Q: The target is phosphoglycerate kinase from Thermotogaceae: MKIFLVRHARTDWNDLGLWQGNCDVPLNRAGFEEARKIAERFSKQNVQIVYSSPLSRAHQTAKVISEMLKVPVVLDERLKECEISLWNGLTMQETLQRFEREYLIWSTDPAAQIDGVESLQNVQNRIVQFFNELLQKSFESVVVVSHALSLRTLICWVLRLSLTEHRNFKLDNGSVSLIEFQDRIRLVYLNDTCHLDQNNL

The starting minibinder is: SATIIERRILAALRAAGLEGFTKDDVRRMKLVSIEFADGSGTIILRHELRADASNPKAPERAEVEIEPDPDGEFRIRARKL

Predicted starting complex, target first:
């Protein structure tokens, strides 16, 4: 099975450097153009289904892919971003000015219990549960549309990295990463954006 | 018990030869500046600490810099004030 991990395309809050979390921010105009380029990348793949976070920015990305490939979209709550209600809609500077202690604890301890912020351990637990269920299915190729923190926690699990290592690699908006599963799980490539290098974004 | 970030700050203080600071001194540290490195996204958090148990009239003072790196390892440095 080929599992293509897609970080949702751009939103206005990405462009403004704001934390989004569970805020239901939609794709912007550039984000829809990126979603089309993502979908075109899959045109030669035998993709049978798209799984997506129910958050609008992920679901809208998934719908563009689904419509171009003529395959179904299945929403799964376990693909949602890390809940960060404490500092949603803030810049990093505003977060550090108001919530430095909470941010430093959360960012250094994946299991930390902080009101209004989901632990990275909990994010990993739910996305790994989804992933293990996906591996029991008989698809040849699937697309999974999710978010930066949620996908980073999955990739840490695949590579047997500590969750504190999730900051050591990037997932750009509209990037594609590939996991293959046959006799074992392998990360084939990470954060590929070659489809976004095209003119007129 | 001490959080992971508090233990790392205490270790940085000890590595700088500042052994008179406690977990409670770290918990009372004051954020005095936030700096953004232009174009890199690097952030430097500067804190001031007092060793309240060392000398009530002239407590030992330290600066702790924390560089939270969303793309890499946290860096913590301490120096005497």
């Amino acid at each position: 099975m080929k599992i293509f991990l897609v970080r949702h395309a751009r939103t206005d809050w990405n462009d403004l450097g704001l934390w989004q979390g569970n805020c239901d921010v939609p794709l912007n105009r550039a984000g829809f153009e990126e979603a089309r380029k993502i979908a075109e990348r899959f045109s030669k793949q035998n993709v049978q289904i798209v799984y997506s976070s129910p958050l609008s920015r992920a679901h809208q990305t998934a719908k563009v892919i689904s419509e171009m490939l003529k395959v179904p979209v299945v929403l799964d709550e376990r693909l949602k971003e890390c809940e960060i209600s404490l500092w949603n809609g803030l810049t990093m500077q505003e977060t550090l000015q108001r919530f430095e202690r909470e941010y430093l604890i959360w960012s250094t301890d994946p299991a930390a219990q902080i009101d209004g912020v989901e632990s990275l351990q909990n994010v990993q637990n739910r996305i790994v549960q989804f992933f293990n269920e996906l591996l029991q299915k008989s698809f040849e190729s699937v697309v999974v549309v999710s978010h930066a923190l949620s996908l980073r926690t999955l990739i840490c699990w695949v590579l047997r990295l500590s969750l504190t290592e999730h900051r050591n690699f990037k997932l750009d908006n509209g990037s594609v990463s590939l996991i293959e599963f046959q006799d074992r799980i392998r990360l084939v490539y990470l954060n590929d954006t070659c489809h976004l290098d095209q003119n007129n974004l | 018990s001490a959080t992971i970030i508090e233990r790392r700050i205490l270790a940085a203080l000890r590595a700088a030869g500042l052994e008179g600071f406690t977990k409670d001194d770290v918990r009372r540290m004051k954020l005095v500046s936030i700096e953004f490195a232009d174009g890199s996204g690097t952030i430097i958090l500067r804190h001031e600490l007092r060793a309240d148990a060392s000398n009530p009239k002239a407590p030992e003072r330290a600066e702790v810099e924390i560089e939270p790196d969303p793309d890499g390892e946290f860096r913590i440095r301490a120096r005497k004030l």

All structures and binding changes here are predicted rather than measured.

In the binder's strands, L45 touches target L96 and I66 touches target L104. What verdict would you give L45K/I66S?

A: Unfavourable; predicted binding goes down, and the variant has no reliable placement. Both substitutions put polar groups against target leucines, which probably weakens hydrophobic packing.

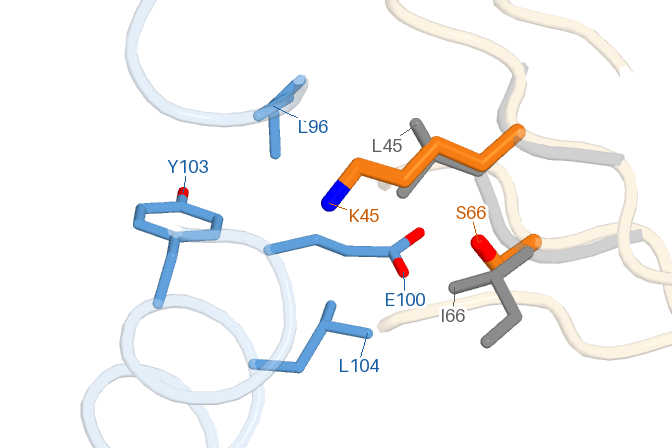
L45K/I66S overlaid on the earlier pose near target L96 and L104, with old side chains gray, new ones orange and target residues blue. The close-ups each come from a single predicted structure, whose polar contacts are dashed; the text goes by what most predictions agree on, which may be fewer bonds.

Q: Binder F74, in the fourth strand, rests against target L104, S107, T108 and R167. In what direction, if any, would L45V/F74T move binding?

A: Downward, by prediction, with no dependable bound structure. Both side chains shrink and may no longer reach the target.

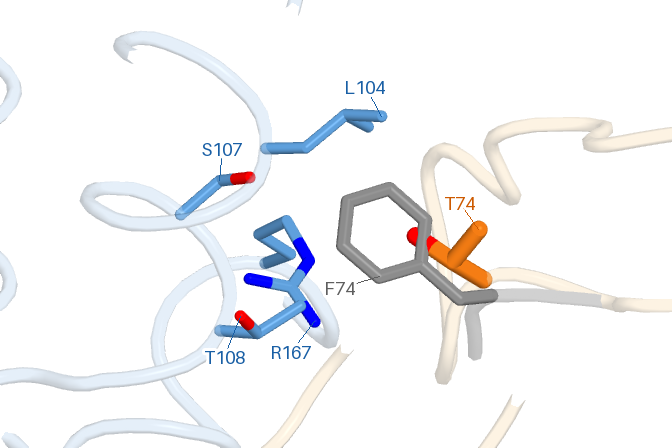
F74T overlaid on the earlier pose beside target L104, S107, T108 and R167.

Q: Binder R27, in the second helix, sits near the like charge of target R101, while binder G72 makes a backbone hydrogen bond to target R167. Does R27M/G72I retain less affinity than the starting design?

A: Yes, it is predicted to retain less, and its placement is uncertain. Removing repulsion ought to help, so the loss may come from isoleucine crowding a spot suited to glycine.

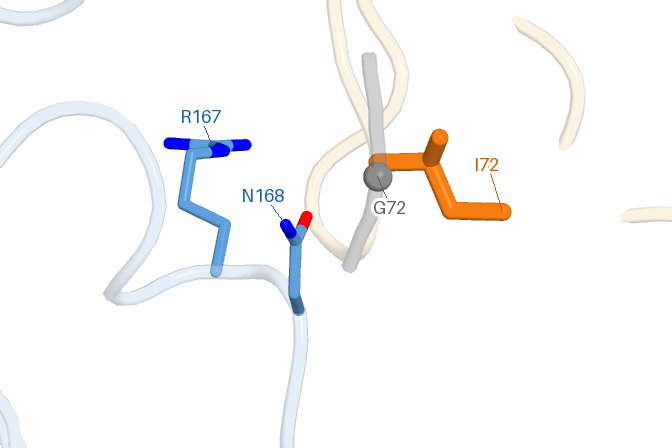
G72I beside target R167 and N168.

Q: Binder P68, in the third strand, has no lasting target contact. Does R27E/P68R improve binding?

A: Yes, in the prediction, and it becomes the current lead. E27 only grazes target R101, while R68 hydrogen-bonds to target Y103 despite lying near positive target R167. Relieved repulsion at 27, the new bond, or both could explain the gain.

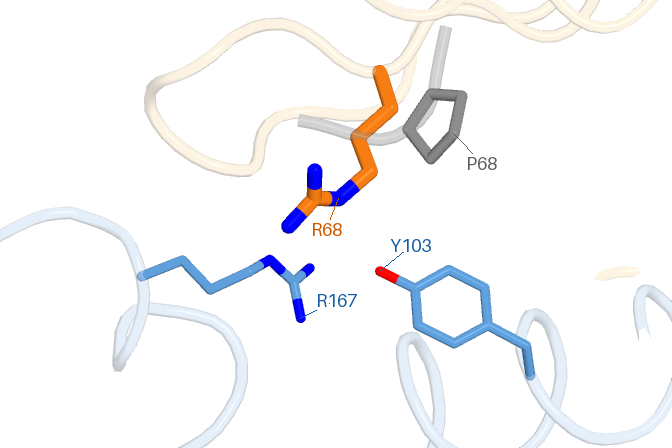
P68R beside target Y103 and R167.

Q: Binder I5, in the first helix, leans on target L104. Is I5Q/R68E, which also replaces that new arginine, expected to keep, gain or lose binding?

A: Likely to lose a great deal. The new contacts are uncertain, but glutamine is a poor partner for leucine, and the bond to target Y103 may go too.

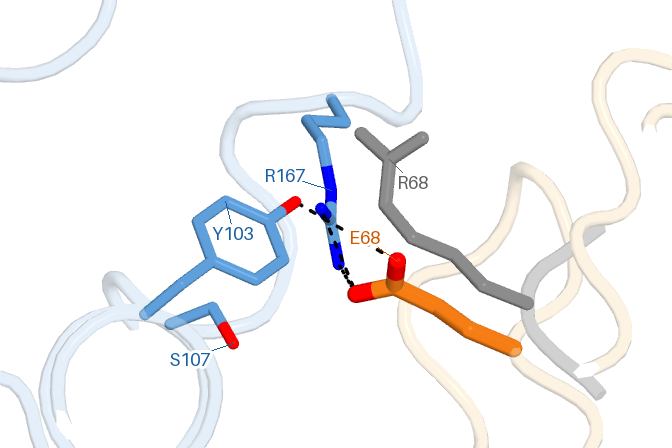
R68E beside target Y103, S107 and R167.

Q: Neighbouring binder I4 lies against target D109. Estimate whether I4T improves, impairs or maintains binding.

A: It is predicted to impair it severely, leaving no convincing bound arrangement. This step isolates one residue, and suggests that isoleucine's larger nonpolar surface matters even beside a charged target loop residue.

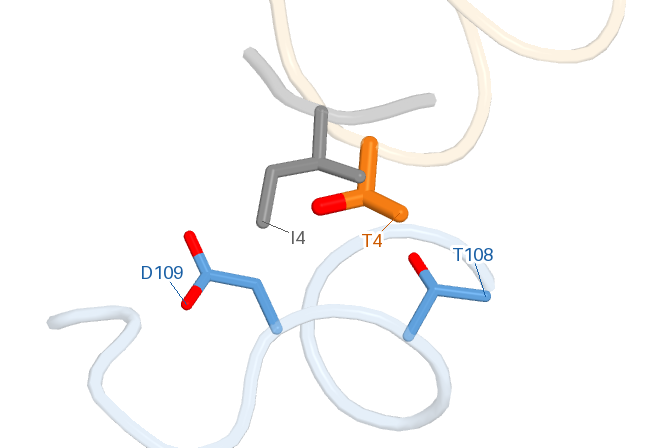
I4T beside target T108 and D109.

Q: Binder L31, in the first strand, touches target E100, and binder L45 now meets target L96 and E100. What is your verdict on L31H/L45R?

A: Very unfavourable; computed binding falls sharply, with no trustworthy placement. Arginine might seem to suit E100, but burying its charge against L96 could cost more than it earns. The histidine may also contribute.

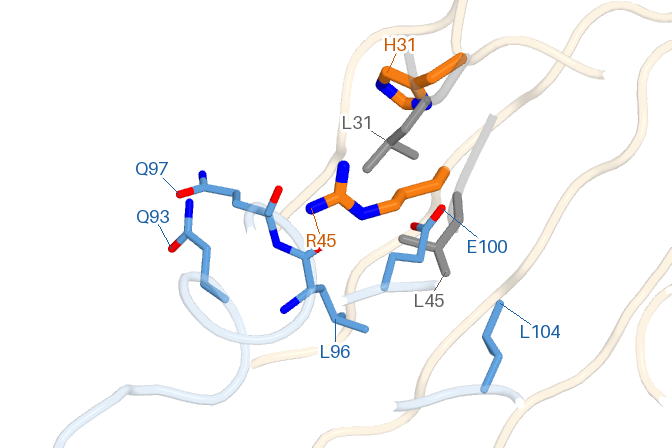
L31H/L45R near target L96, Q97 and E100.

Q: Binder F36, on the same strand as L31, contacts target M92 and Q93. Which way, if any, would L31R/F36E move binding?

A: Strongly upward in the prediction, making this the current lead. R31 forms a salt bridge with target E100, hydrogen-bonds to the backbone of target L96 and Q97, and lies along Q97. E36 makes no stable contact.

Elsewhere, binder I4 gains target T108, binder I43 gains target M92 and Q93, and binder R68 is no longer close to target R167. Arginine's reach and positive charge plausibly drive the gain, though neither substitution is tried alone.

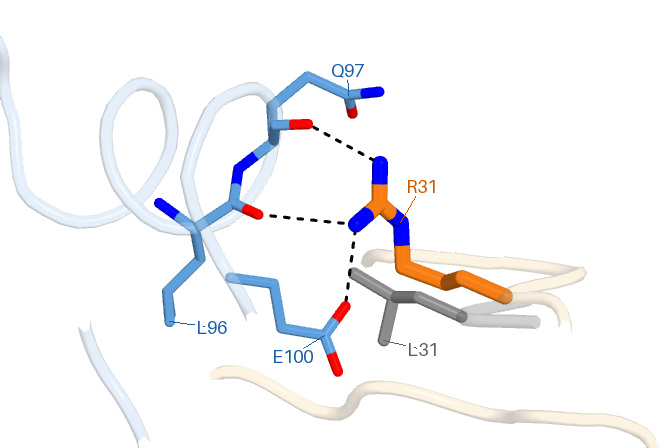
L31R beside target L96, Q97 and E100.

Q: In the binder's second strand, I43 covers target M92, Q93 and L96, while H47 touches and hydrogen-bonds to target E100. Does I43S/H47N retain less affinity than the current lead?

A: Yes, far less is predicted, and no clear binding mode emerges. Serine probably leaves the patch uncovered, and the shorter asparagine may miss E100.

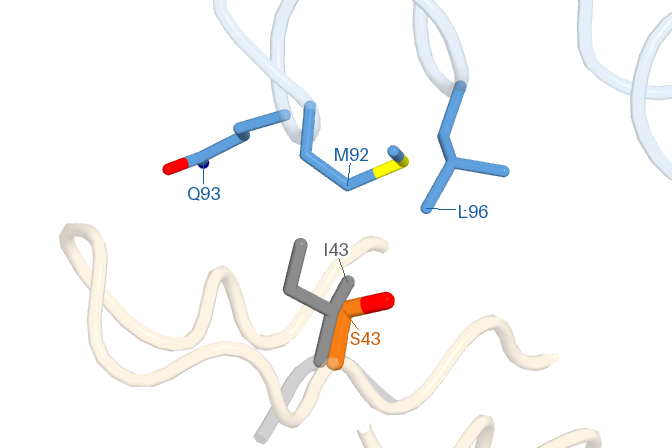
I43S overlaid on the earlier pose beside target M92, Q93 and L96.

Q: Binder R31 holds its salt bridge and backbone bonds, and L45 still meets target L96 and E100. Does R31L/L45K improve binding?

A: No, modelled binding is much worse, and the contacts cannot be assigned. Leucine cannot make arginine's polar bonds, and lysine probably brings a charge against target L96.

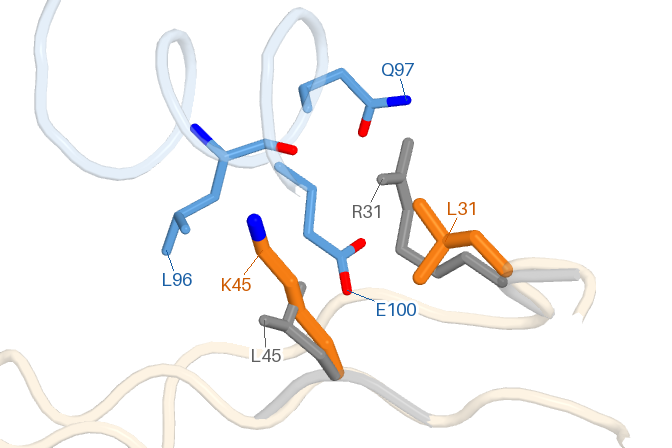
R31L/L45K overlaid on the earlier pose beside target L96, Q97 and E100.

Q: Binder F74 now contacts target Y103, L104, S107 and T108. Would you expect L45F/F74L to keep, gain or lose binding?

A: Likely to lose heavily, with no settled placement. Both positions stay hydrophobic, so shape is the probable issue; a ring may be too bulky at 45.

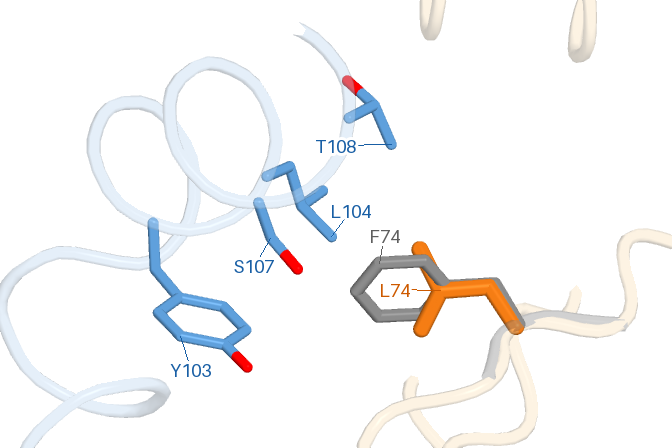
F74L overlaid on the earlier pose beside target Y103, L104, S107 and T108.

Q: Binder I5 now spans target L104, I105 and T108. Estimate whether I5L improves, impairs or maintains binding.

A: It likely impairs it. L5 keeps only target L104, and binder T3 loses target I105. Isoleucine branches closer to the backbone, which apparently fits this surface better.

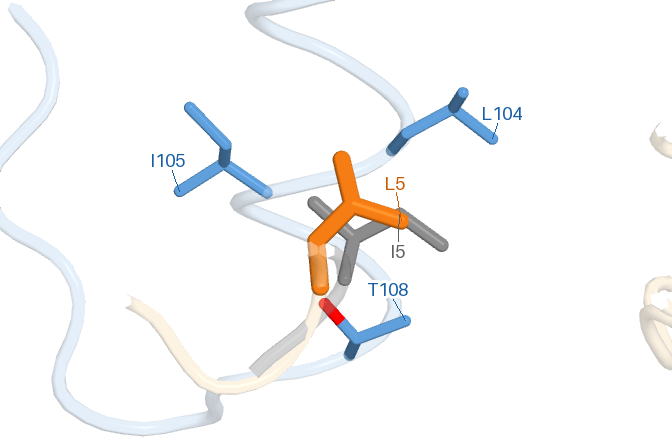
I5L beside target L104, I105 and T108.

Q: Binder K23, in the second helix, has no persistent contact, while binder R68 touches target M92 and Y103, hydrogen-bonding to the latter. How would you judge K23V/R68V?

A: Favourable; predicted binding rises, and this becomes the current lead. V23 has no regular contact either, but V68 nestles against target M92 and L96. Binder I66 picks up target L104, and binder D71 and G72 gain backbone hydrogen bonds to target R167 and Y103, respectively. Binder T3 loses target I105, and binder F74 loses target Y103 and S107.

A compact hydrophobic residue at 68 may let the nearby backbone settle closer, although this step does not separate the substitutions.

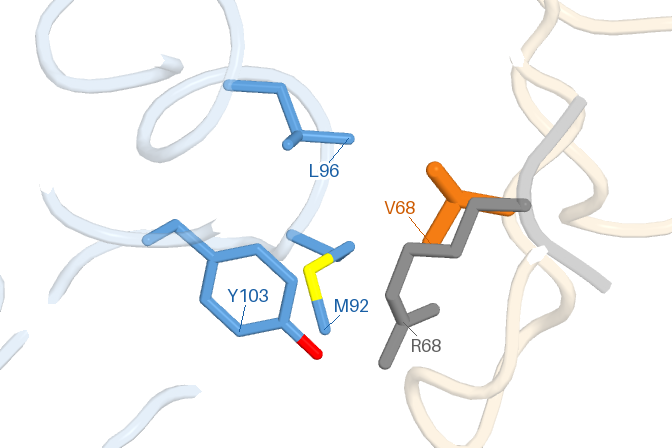
R68V beside target M92, L96 and Y103.

Q: That leaves binder F74 against target L104 and T108. In what direction, if any, would F74L alone move binding?

A: Upward, as computed, so it is carried forward. L74 touches only target L104, and binder E6 loses its salt bridge to target R101, so the contacts do not explain the gain. The result points to L45F as the trouble in the earlier pair, though the surrounding design has changed.

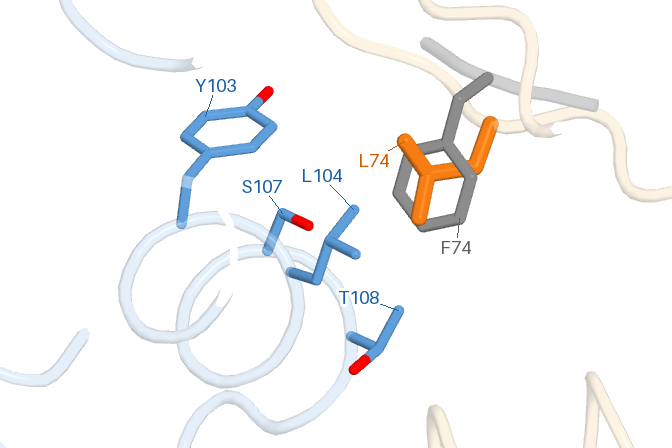
F74L beside target Y103, L104, S107 and T108.

Q: Binder G41 lies in a loop without a stable target contact, and binder V68 sits against target M92 and L96. Does G41P/V68R retain less affinity than the current lead?

A: Yes, it is expected to retain much less, and it cannot be placed with confidence. Arginine may undo valine's packing, while proline could distort a loop that relies on glycine's flexibility.

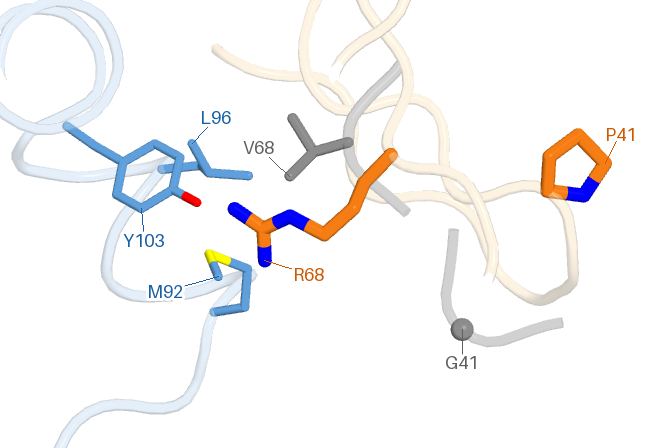
G41P/V68R overlaid on the earlier pose near target M92, L96 and Y103.

Q: Which design comes out best overall?

A: The one carrying K23V/R27E/L31R/F36E/P68V/F74L, which is predicted to bind far better than the start and has a confidently modelled interface: SATIIERRILAALRAAGLEGFTVDDVERMKRVSIEEADGSGTIILRHELRADASNPKAPERAEVEIEVDPDGELRIRARKL

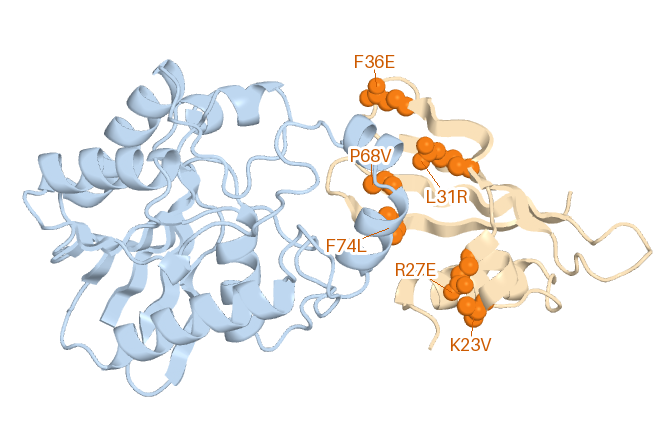
The final complex, with the target pale blue, the binder pale orange and side chains that differ from the start as orange spheres.

Q: What does this target want from a binder?

A: The predictions favour closely fitted aliphatic side chains along its helical surface. Binder I34, I43, L45 and V68 surround target L96, with I43 and V68 also reaching M92. Binder I5, I66 and L74 meet target L104, and binder I4 covers target T108 and D109. Single substitutions support isoleucine at 4 and 5, and leucine at 74 in the final setting; the other preferences rest on paired changes or modelled contacts.

For polar contacts, they favour binder arginine at 31 and histidine at 47 around target E100. The binder's D71 backbone bond and E73 salt bridge engage target R167, and its G72 backbone bond engages target Y103.

They argue against polar replacements at the hydrophobic contacts and, less directly, against changing the size or charge of binder L45, placing a positive charge near target R101, or making binder G41 rigid or G72 bulky.